Mutating an antibody Fv against a YdhG-like protein

The target is the YdhG-like domain-containing protein from Acholeplasma laidlawii: MSVKEVVFVAKFESVESYLNSLSGKSLKYVETIRSLILNLNKDIHEYSAYGLLAYKVNGYTCYIGGFANHVGIYGPISDVIKLYKEPLQSYKVSKGTIQFPLDKPLDLMLIEKIIKTSLHL

The starting Fv, numbered sequentially along VH and along VL, is: VH: QVQLVQSGAEVKKPGSSVKVSCKASGYIFTDHAIHWVRQAPGQGLEWMGIIIIELSMDYYNQRFKGRVTITADESTSTAYMELSSLRSEDTAVYYCARYDVESKAYDYWGQGTLVTVSS VL: DIVMTQTPLSLSVTPGQPASISCRSSQSLVLSDGKTILHWYLQKPGQSPQLLIYKVSNRASGVPDRFSGSGSGTDFTLKISRVEAEDVGVYYCMQYTDKPVTFGQGTKLEIK

The two are predicted to dock like this:
Amino acid sequence: MSVKEVVFVAKFESVESYLNSLSGKSLKYVETIRSLILNLNKDIHEYSAYGLLAYKVNGYTCYIGGFANHVGIYGPISDVIKLYKEPLQSYKVSKGTIQFPLDKPLDLMLIEKIIKTSLHL
Amino acid sequence: QVQLVQSGAEVKKPGSSVKVSCKASGYIFTDHAIHWVRQAPGQGLEWMGIIIIELSMDYYNQRFKGRVTITADESTSTAYMELSSLRSEDTAVYYCARYDVESKAYDYWGQGTLVTVSS
Amino acid sequence: DIVMTQTPLSLSVTPGQPASISCRSSQSLVLSDGKTILHWYLQKPGQSPQLLIYKVSNRASGVPDRFSGSGSGTDFTLKISRVEAEDVGVYYCMQYTDKPVTFGQGTKLEIK
């Protein structure tokens, strides 16, 4: 809901300019997940689109973004959400969206599984 | 080759609705957002809204006050724009356009669909 | 809404002569990273618009090098160094710095 409004407000040309727009825990969490993604596969193409960070490899794409109270994973991930339904039951989930609150530690093992599955790695 | 093929011209009465289709081919449909832009006869271009298919997210120009709905059907690679409560000033050619994330511009456009609203 | 103002609205040019079209925005189009998202489209008679120049100065694929774009902040220019018959149509500038997307009112180029 609020993510949709934010996604259409600002456009960033580059990954660096997107990261510079973030601060505090939102920036820390996005940078942590970014590092995780880039270490999964050397062929991942990173870019900024729709006010988010995008990661593409072998024709598969996922997105991440930082917001006031959460970081999120976005994309064509409805099958991934079904696959990980049980570990995701305590998180806010909708079609194409998983939210990780900033007031909780990141579950990096779960996040890695979600992203690897989304990118077919 | 990339193509966006729109549905045919329509004649509608005031107060009714129209739904224009935009069938995409030659690329992975979900990789690109689709925008809708209209052009009244002899006039310029007016942005109506966007659907980002990969994110299942849509957004509209607020001057349409909720009269526009943009959707997509991934199984048929088709985007739709529905405009409700039609008025004579809605007479226009309606275009779908493919958004390219690298250029941040519209790199391919549909052929346009003339919608005529007559009382 | 960001208002985009084009001048002139109509332009009649002898073949082989230069043409210049101005586009001004009601507010700066510079993003937080110093980049500018300002595009030019050409709509030839009876056709859909086509991308001509993106991000101020980059030619789209297949666009001849006689077309060039420049500008910054609020003032942008499209130039055609030598106008040819196939250049006839209506030229639009477009911004996507902020929502809604807005276009200039168009500049009609004719051959005299």

Every structure here, and every gain, loss or lack of change in affinity, is a computational estimate rather than a measurement.

1. What does VL V101I do to the starting design? Prediction: Affinity is expected to stay about the same. In CDR-L3, valine has no steady contact with the target, whereas the longer isoleucine reaches target Phe8. Meanwhile VH Leu55 loses contact with target Leu52, so one contact may simply replace another. Valine stays.

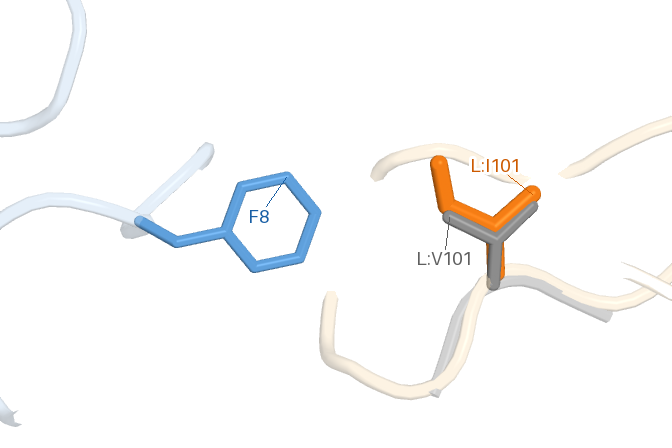
VL V101I is shown near target Phe8, with the old side chain gray, the new one orange and the target blue. Dashes in these pictures mark polar contacts in a single prediction; the text follows the consensus of the predictions, so the two can differ.

2. How does VH A33W fare? Prediction: This mutant is far less likely to bind, by the model. The CDR-H1 alanine rests against target Tyr50, but with tryptophan the complex cannot be modelled reliably. There is probably too little room for a double ring, and alanine is retained.

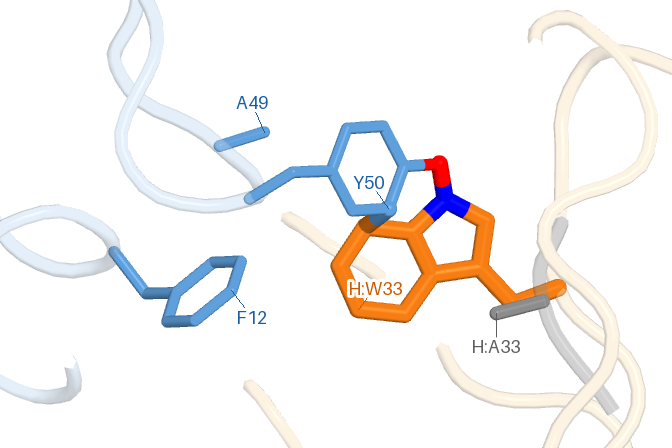
VH A33W is shown with target Phe12, Ala49 and Tyr50.

3. What is the effect of VH K104N? Prediction: The mutation is expected to enhance affinity. The CDR-H3 lysine lies against target Glu13 and hydrogen-bonds to the backbone of target Ser48, while asparagine contacts target Lys11 instead. A short, neutral side chain may be a better neighbor for that positive charge. Elsewhere, VH Leu55 gains target Val7 and VL Lys99 loses target Phe8. This becomes the best design so far.

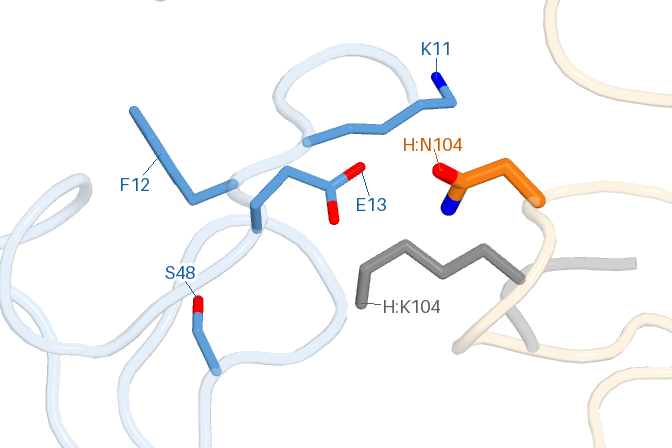
VH K104N is shown with target Lys11, Glu13 and Ser48.

4. How does VL K99L compare with the best design so far? Prediction: The two are predicted to bind about equally well. In CDR-L3, lysine touches target Val9, and leucine touches both Val9 and Phe8. The added nonpolar contact may be offset by the loss of VH Asp58's backbone hydrogen bond to target Lys4. The mutation is set aside.

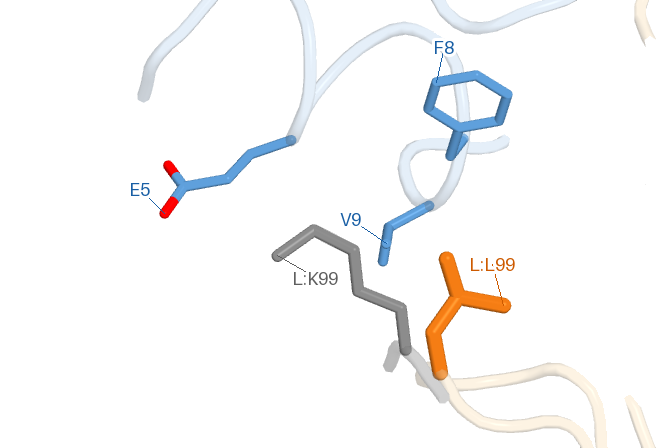
VL K99L appears beside target Glu5, Phe8 and Val9.

5. What happens with VH E102F? Prediction: The mutant is predicted to bind more tightly. Glutamate at this CDR-H3 position has no consistent partner, whereas phenylalanine packs against target Tyr47. Pairing two aromatic side chains plausibly buries more nonpolar surface on this target strand. The mutation joins VH K104N in the best design so far.

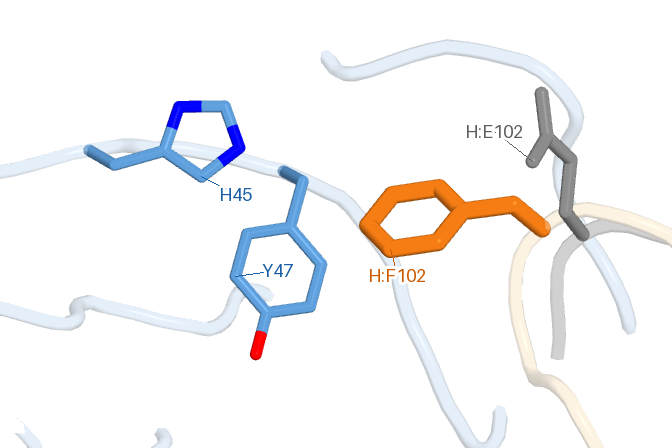
VH E102F appears beside target His45 and Tyr47.

6. What does VH Y99W do? Prediction: It is expected to reduce affinity. The CDR-H3 tyrosine sits against target Tyr50, which tryptophan only grazes. Packing also shifts around target Phe8, which loses VH Ile52 and Met57 but gains VH Trp47 and VL Tyr96. The larger ring seems to disturb the fit, so tyrosine stays.

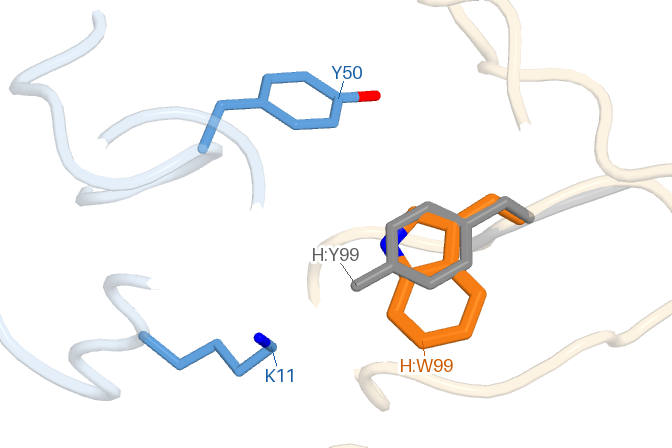
VH Y99W is shown with target Lys11 and Tyr50.

7. How does the design respond to VH I52W? Prediction: By the model, binding becomes much less likely. This CDR-H2 isoleucine touches both target Phe8 and Tyr50, and the mutant has no dependable placement on the target. Tryptophan is probably too bulky to fit against both rings. It is not kept.

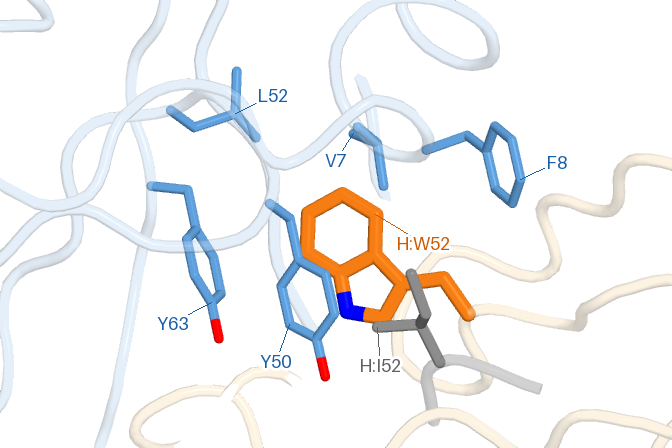
VH I52W is shown with target Val7, Phe8, Tyr50, Leu52 and Tyr63.

8. What follows from VH L55W? Prediction: The mutant is predicted to bind far more weakly. In CDR-H2, leucine nestles among target Val7, Tyr50, Tyr63 and Tyr74. Tryptophan adds target Val3, Leu52, Gly75 and Pro76 but gives up Tyr50 and Tyr63, and VL loses hydrogen bonds to target Lys11 and Glu13. Reaching more residues apparently cannot make up for leucine's fit among the tyrosines. Leucine remains.

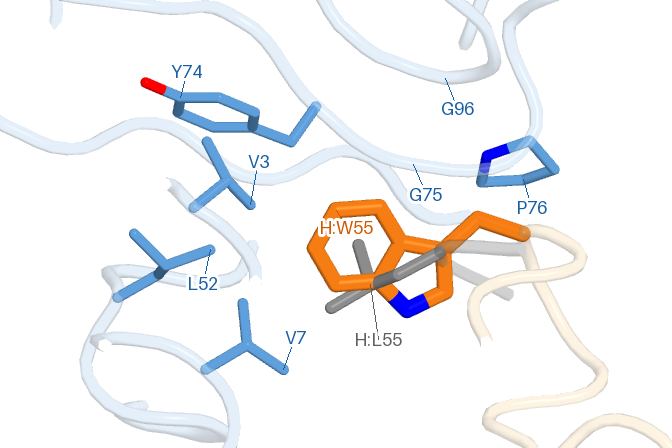
VH L55W appears among target Val3, Val7, Leu52, Tyr74 and Pro76.

9. How does VH E54M affect binding? Prediction: It is expected to reduce affinity sharply. The CDR-H2 glutamate both packs against and hydrogen-bonds to target Thr61 and Tyr63. Methionine keeps the packing and adds target Pro76, but forms neither bond, and VL Asp33 also loses its hold on target Ser17. The Thr61 and Tyr63 hydroxyls likely need a good hydrogen-bond acceptor. Glutamate is retained.

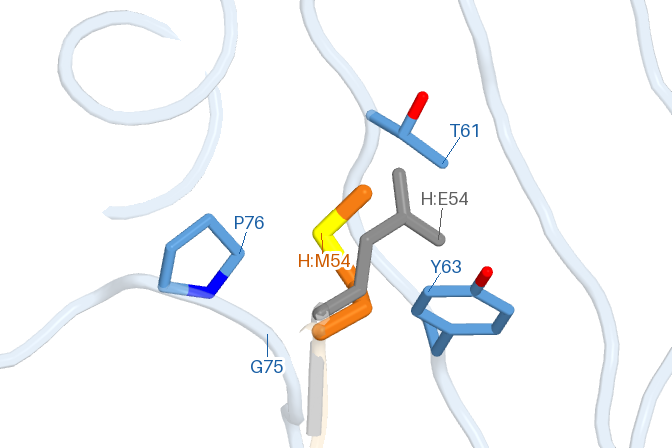
VH E54M is shown with target Thr61, Tyr63 and Pro76.

10. What about VH S56E? Prediction: Binding is about as likely as before, by the model. Serine and glutamate both touch target Lys95 from CDR-H2. No salt bridge appears despite the opposite charges, which may explain the lack of benefit. Serine stays.

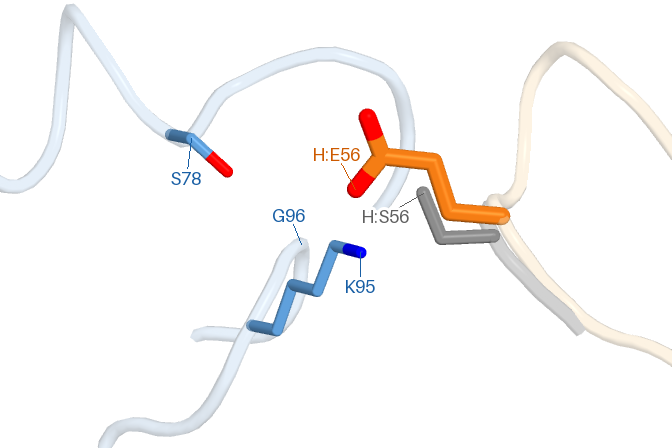
VH S56E appears beside target Ser78, Lys95 and Gly96.

11. What is the effect of VH D58Y? Prediction: Expected affinity is essentially unchanged. The CDR-H2 aspartate hydrogen-bonds through its backbone to target Lys4, while tyrosine merely brushes target Lys4 and Phe8. VL Asp33 also stops packing against target Ser17. The bond to Lys4 seems dispensable, but the mutation is not carried forward.

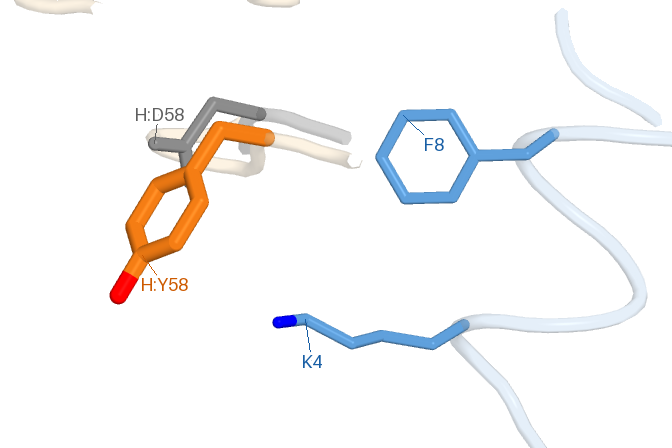
VH D58Y is shown with target Lys4 and Phe8.

12. How does VL K35N fare? Prediction: This mutant is predicted to bind more tightly. Both lysine and asparagine lie against target Glu13 from CDR-L1, so the contacts do not explain the gain. One possibility is that removing a positive charge near target Lys11 helps. The mutation is added to the best design so far.

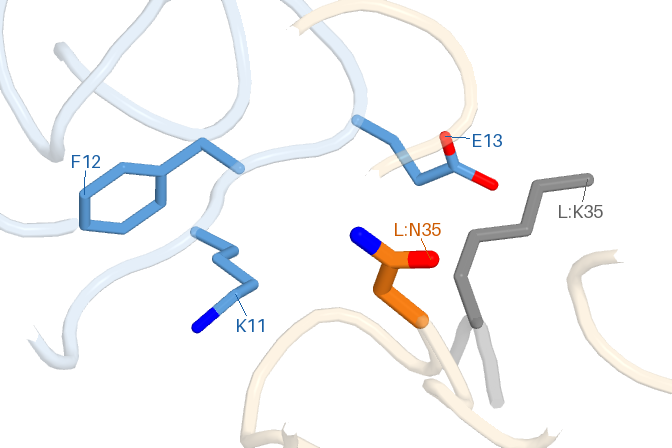
VL K35N appears beside target Lys11, Phe12 and Glu13.

13. What happens with VH I52Y? Prediction: The mutant is much less likely to bind, by the model. Where isoleucine bridges target Phe8 and Tyr50, tyrosine yields no trustworthy bound structure. Together with the tryptophan result, this suggests a space too tight for large aromatic rings. Isoleucine stays.

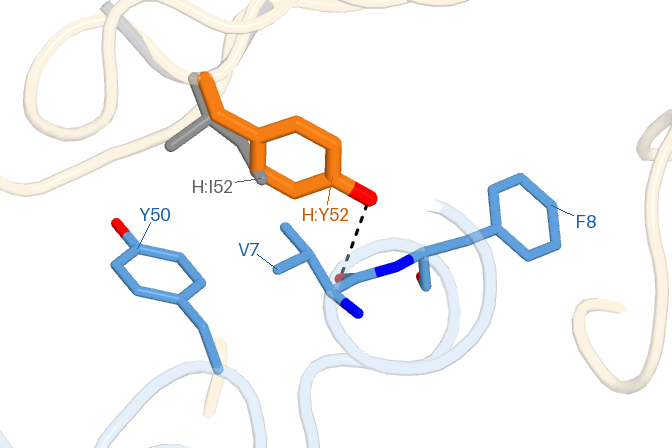
VH I52Y is shown with target Val7, Phe8 and Tyr50.

14. What does VH V101N do? Prediction: The design is predicted to bind more weakly. The CDR-H3 valine packs against target Ala49 and Tyr50, both of which asparagine hardly reaches. VH Ala33 gains a backbone hydrogen bond to target Tyr50, but VH Phe102 loses target Tyr47. A polar amide seems a poor match for this largely nonpolar patch, and valine is kept.

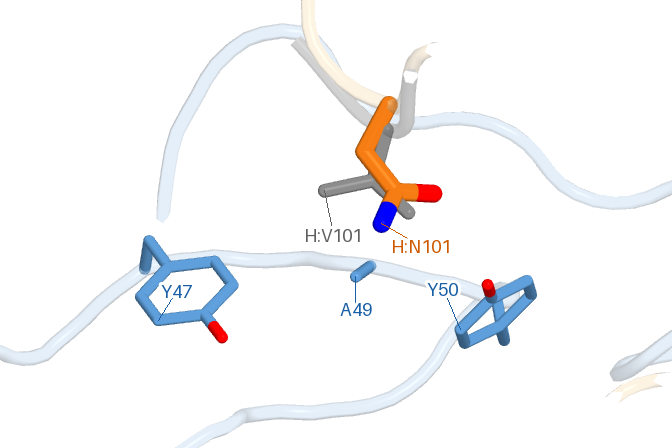
VH V101N is shown with target Tyr47, Ala49 and Tyr50.

15. How does the design respond to VH V101P? Prediction: The mutation is expected to reduce affinity greatly. Valine's packing against target Ala49 and Tyr50 dwindles to a light touch, and VH Phe102 again leaves target Tyr47. Proline is nonpolar, but its ring restricts the backbone and may reshape the loop. Valine remains.

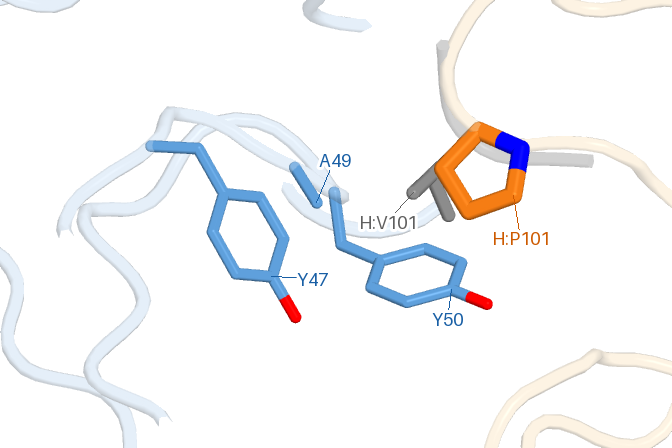
VH V101P appears beside target Tyr47, Ala49 and Tyr50.

16. What follows from VH E54W? Prediction: By the model, this mutant is far less likely to bind. Glutamate hydrogen-bonds to target Thr61 and Tyr63, whereas the tryptophan complex is too uncertain for contacts to be assigned. As with methionine, losing the acceptor is a likely cause, perhaps compounded by bulk. The mutation is dropped.

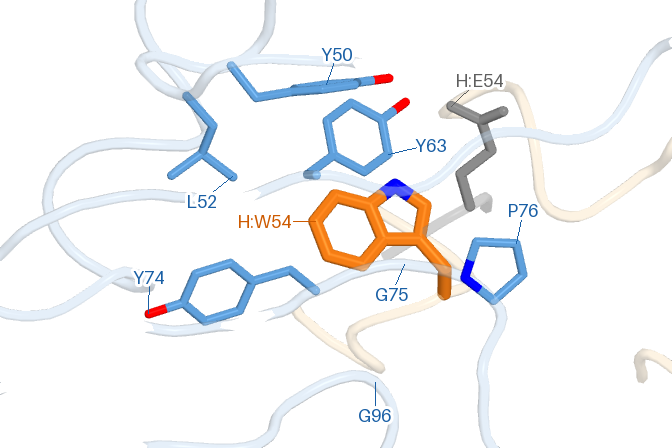
VH E54W appears among target Tyr50, Leu52, Tyr63, Tyr74 and Pro76.

17. How does VL N35L compare with the best design so far? Prediction: It is predicted to bind about as tightly. Asparagine contacts target Glu13, while leucine contacts target Lys11 and Phe12. Since two unlike neutral residues fare similarly, the earlier gain here may come from removing lysine. Asparagine stays.

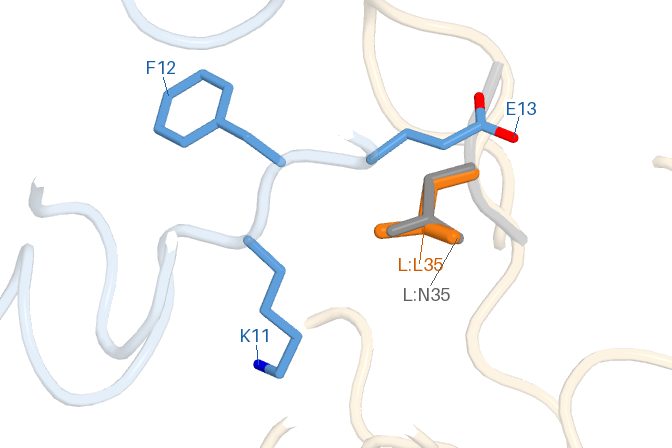
VL N35L is shown with target Lys11, Phe12 and Glu13.

The best design overall is VH K104N + VH E102F + VL K35N. It is predicted to bind far more tightly than the starting design, and its interface is modelled with confidence.

Its sequence is: VH: QVQLVQSGAEVKKPGSSVKVSCKASGYIFTDHAIHWVRQAPGQGLEWMGIIIIELSMDYYNQRFKGRVTITADESTSTAYMELSSLRSEDTAVYYCARYDVFSNAYDYWGQGTLVTVSS VL: DIVMTQTPLSLSVTPGQPASISCRSSQSLVLSDGNTILHWYLQKPGQSPQLLIYKVSNRASGVPDRFSGSGSGTDFTLKISRVEAEDVGVYYCMQYTDKPVTFGQGTKLEIK

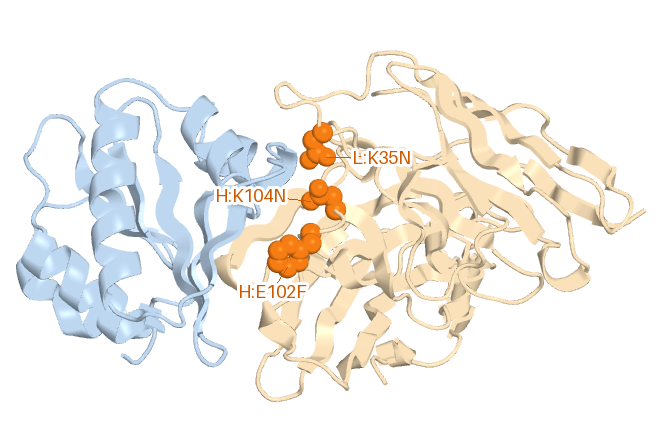
The whole final complex shows the target in pale blue and the binder in pale orange, with VH K104N + VH E102F + VL K35N as orange spheres.

For this target, the predictions favor a closely fitted nonpolar core around its Phe8 and Tyr50. VH Ile52 touches both, VH Ile50, Met57 and Tyr59 help cover Phe8, and VH Leu55, Tyr99 and Val101 meet Tyr50. The preferred side chains are small at VH 33, branched and aliphatic at VH 52, 55 and 101, and tyrosine over tryptophan at VH 99. Beside this core, VH Glu54 supplies hydrogen bonds to target Thr61 and Tyr63, and VH Phe102 gives target Tyr47 an aromatic partner. Near target Lys11 and Glu13, neutral residues are favored over lysine: asparagine at VH 104, and asparagine or leucine at VL 35.

The mutations tried at VH 56 and 58 and at VL 99 and 101 make little predicted difference. The predictions argue against crowding the core with larger rings, putting asparagine or proline at VH 101, or giving up the hydrogen-bond acceptor at VH 54.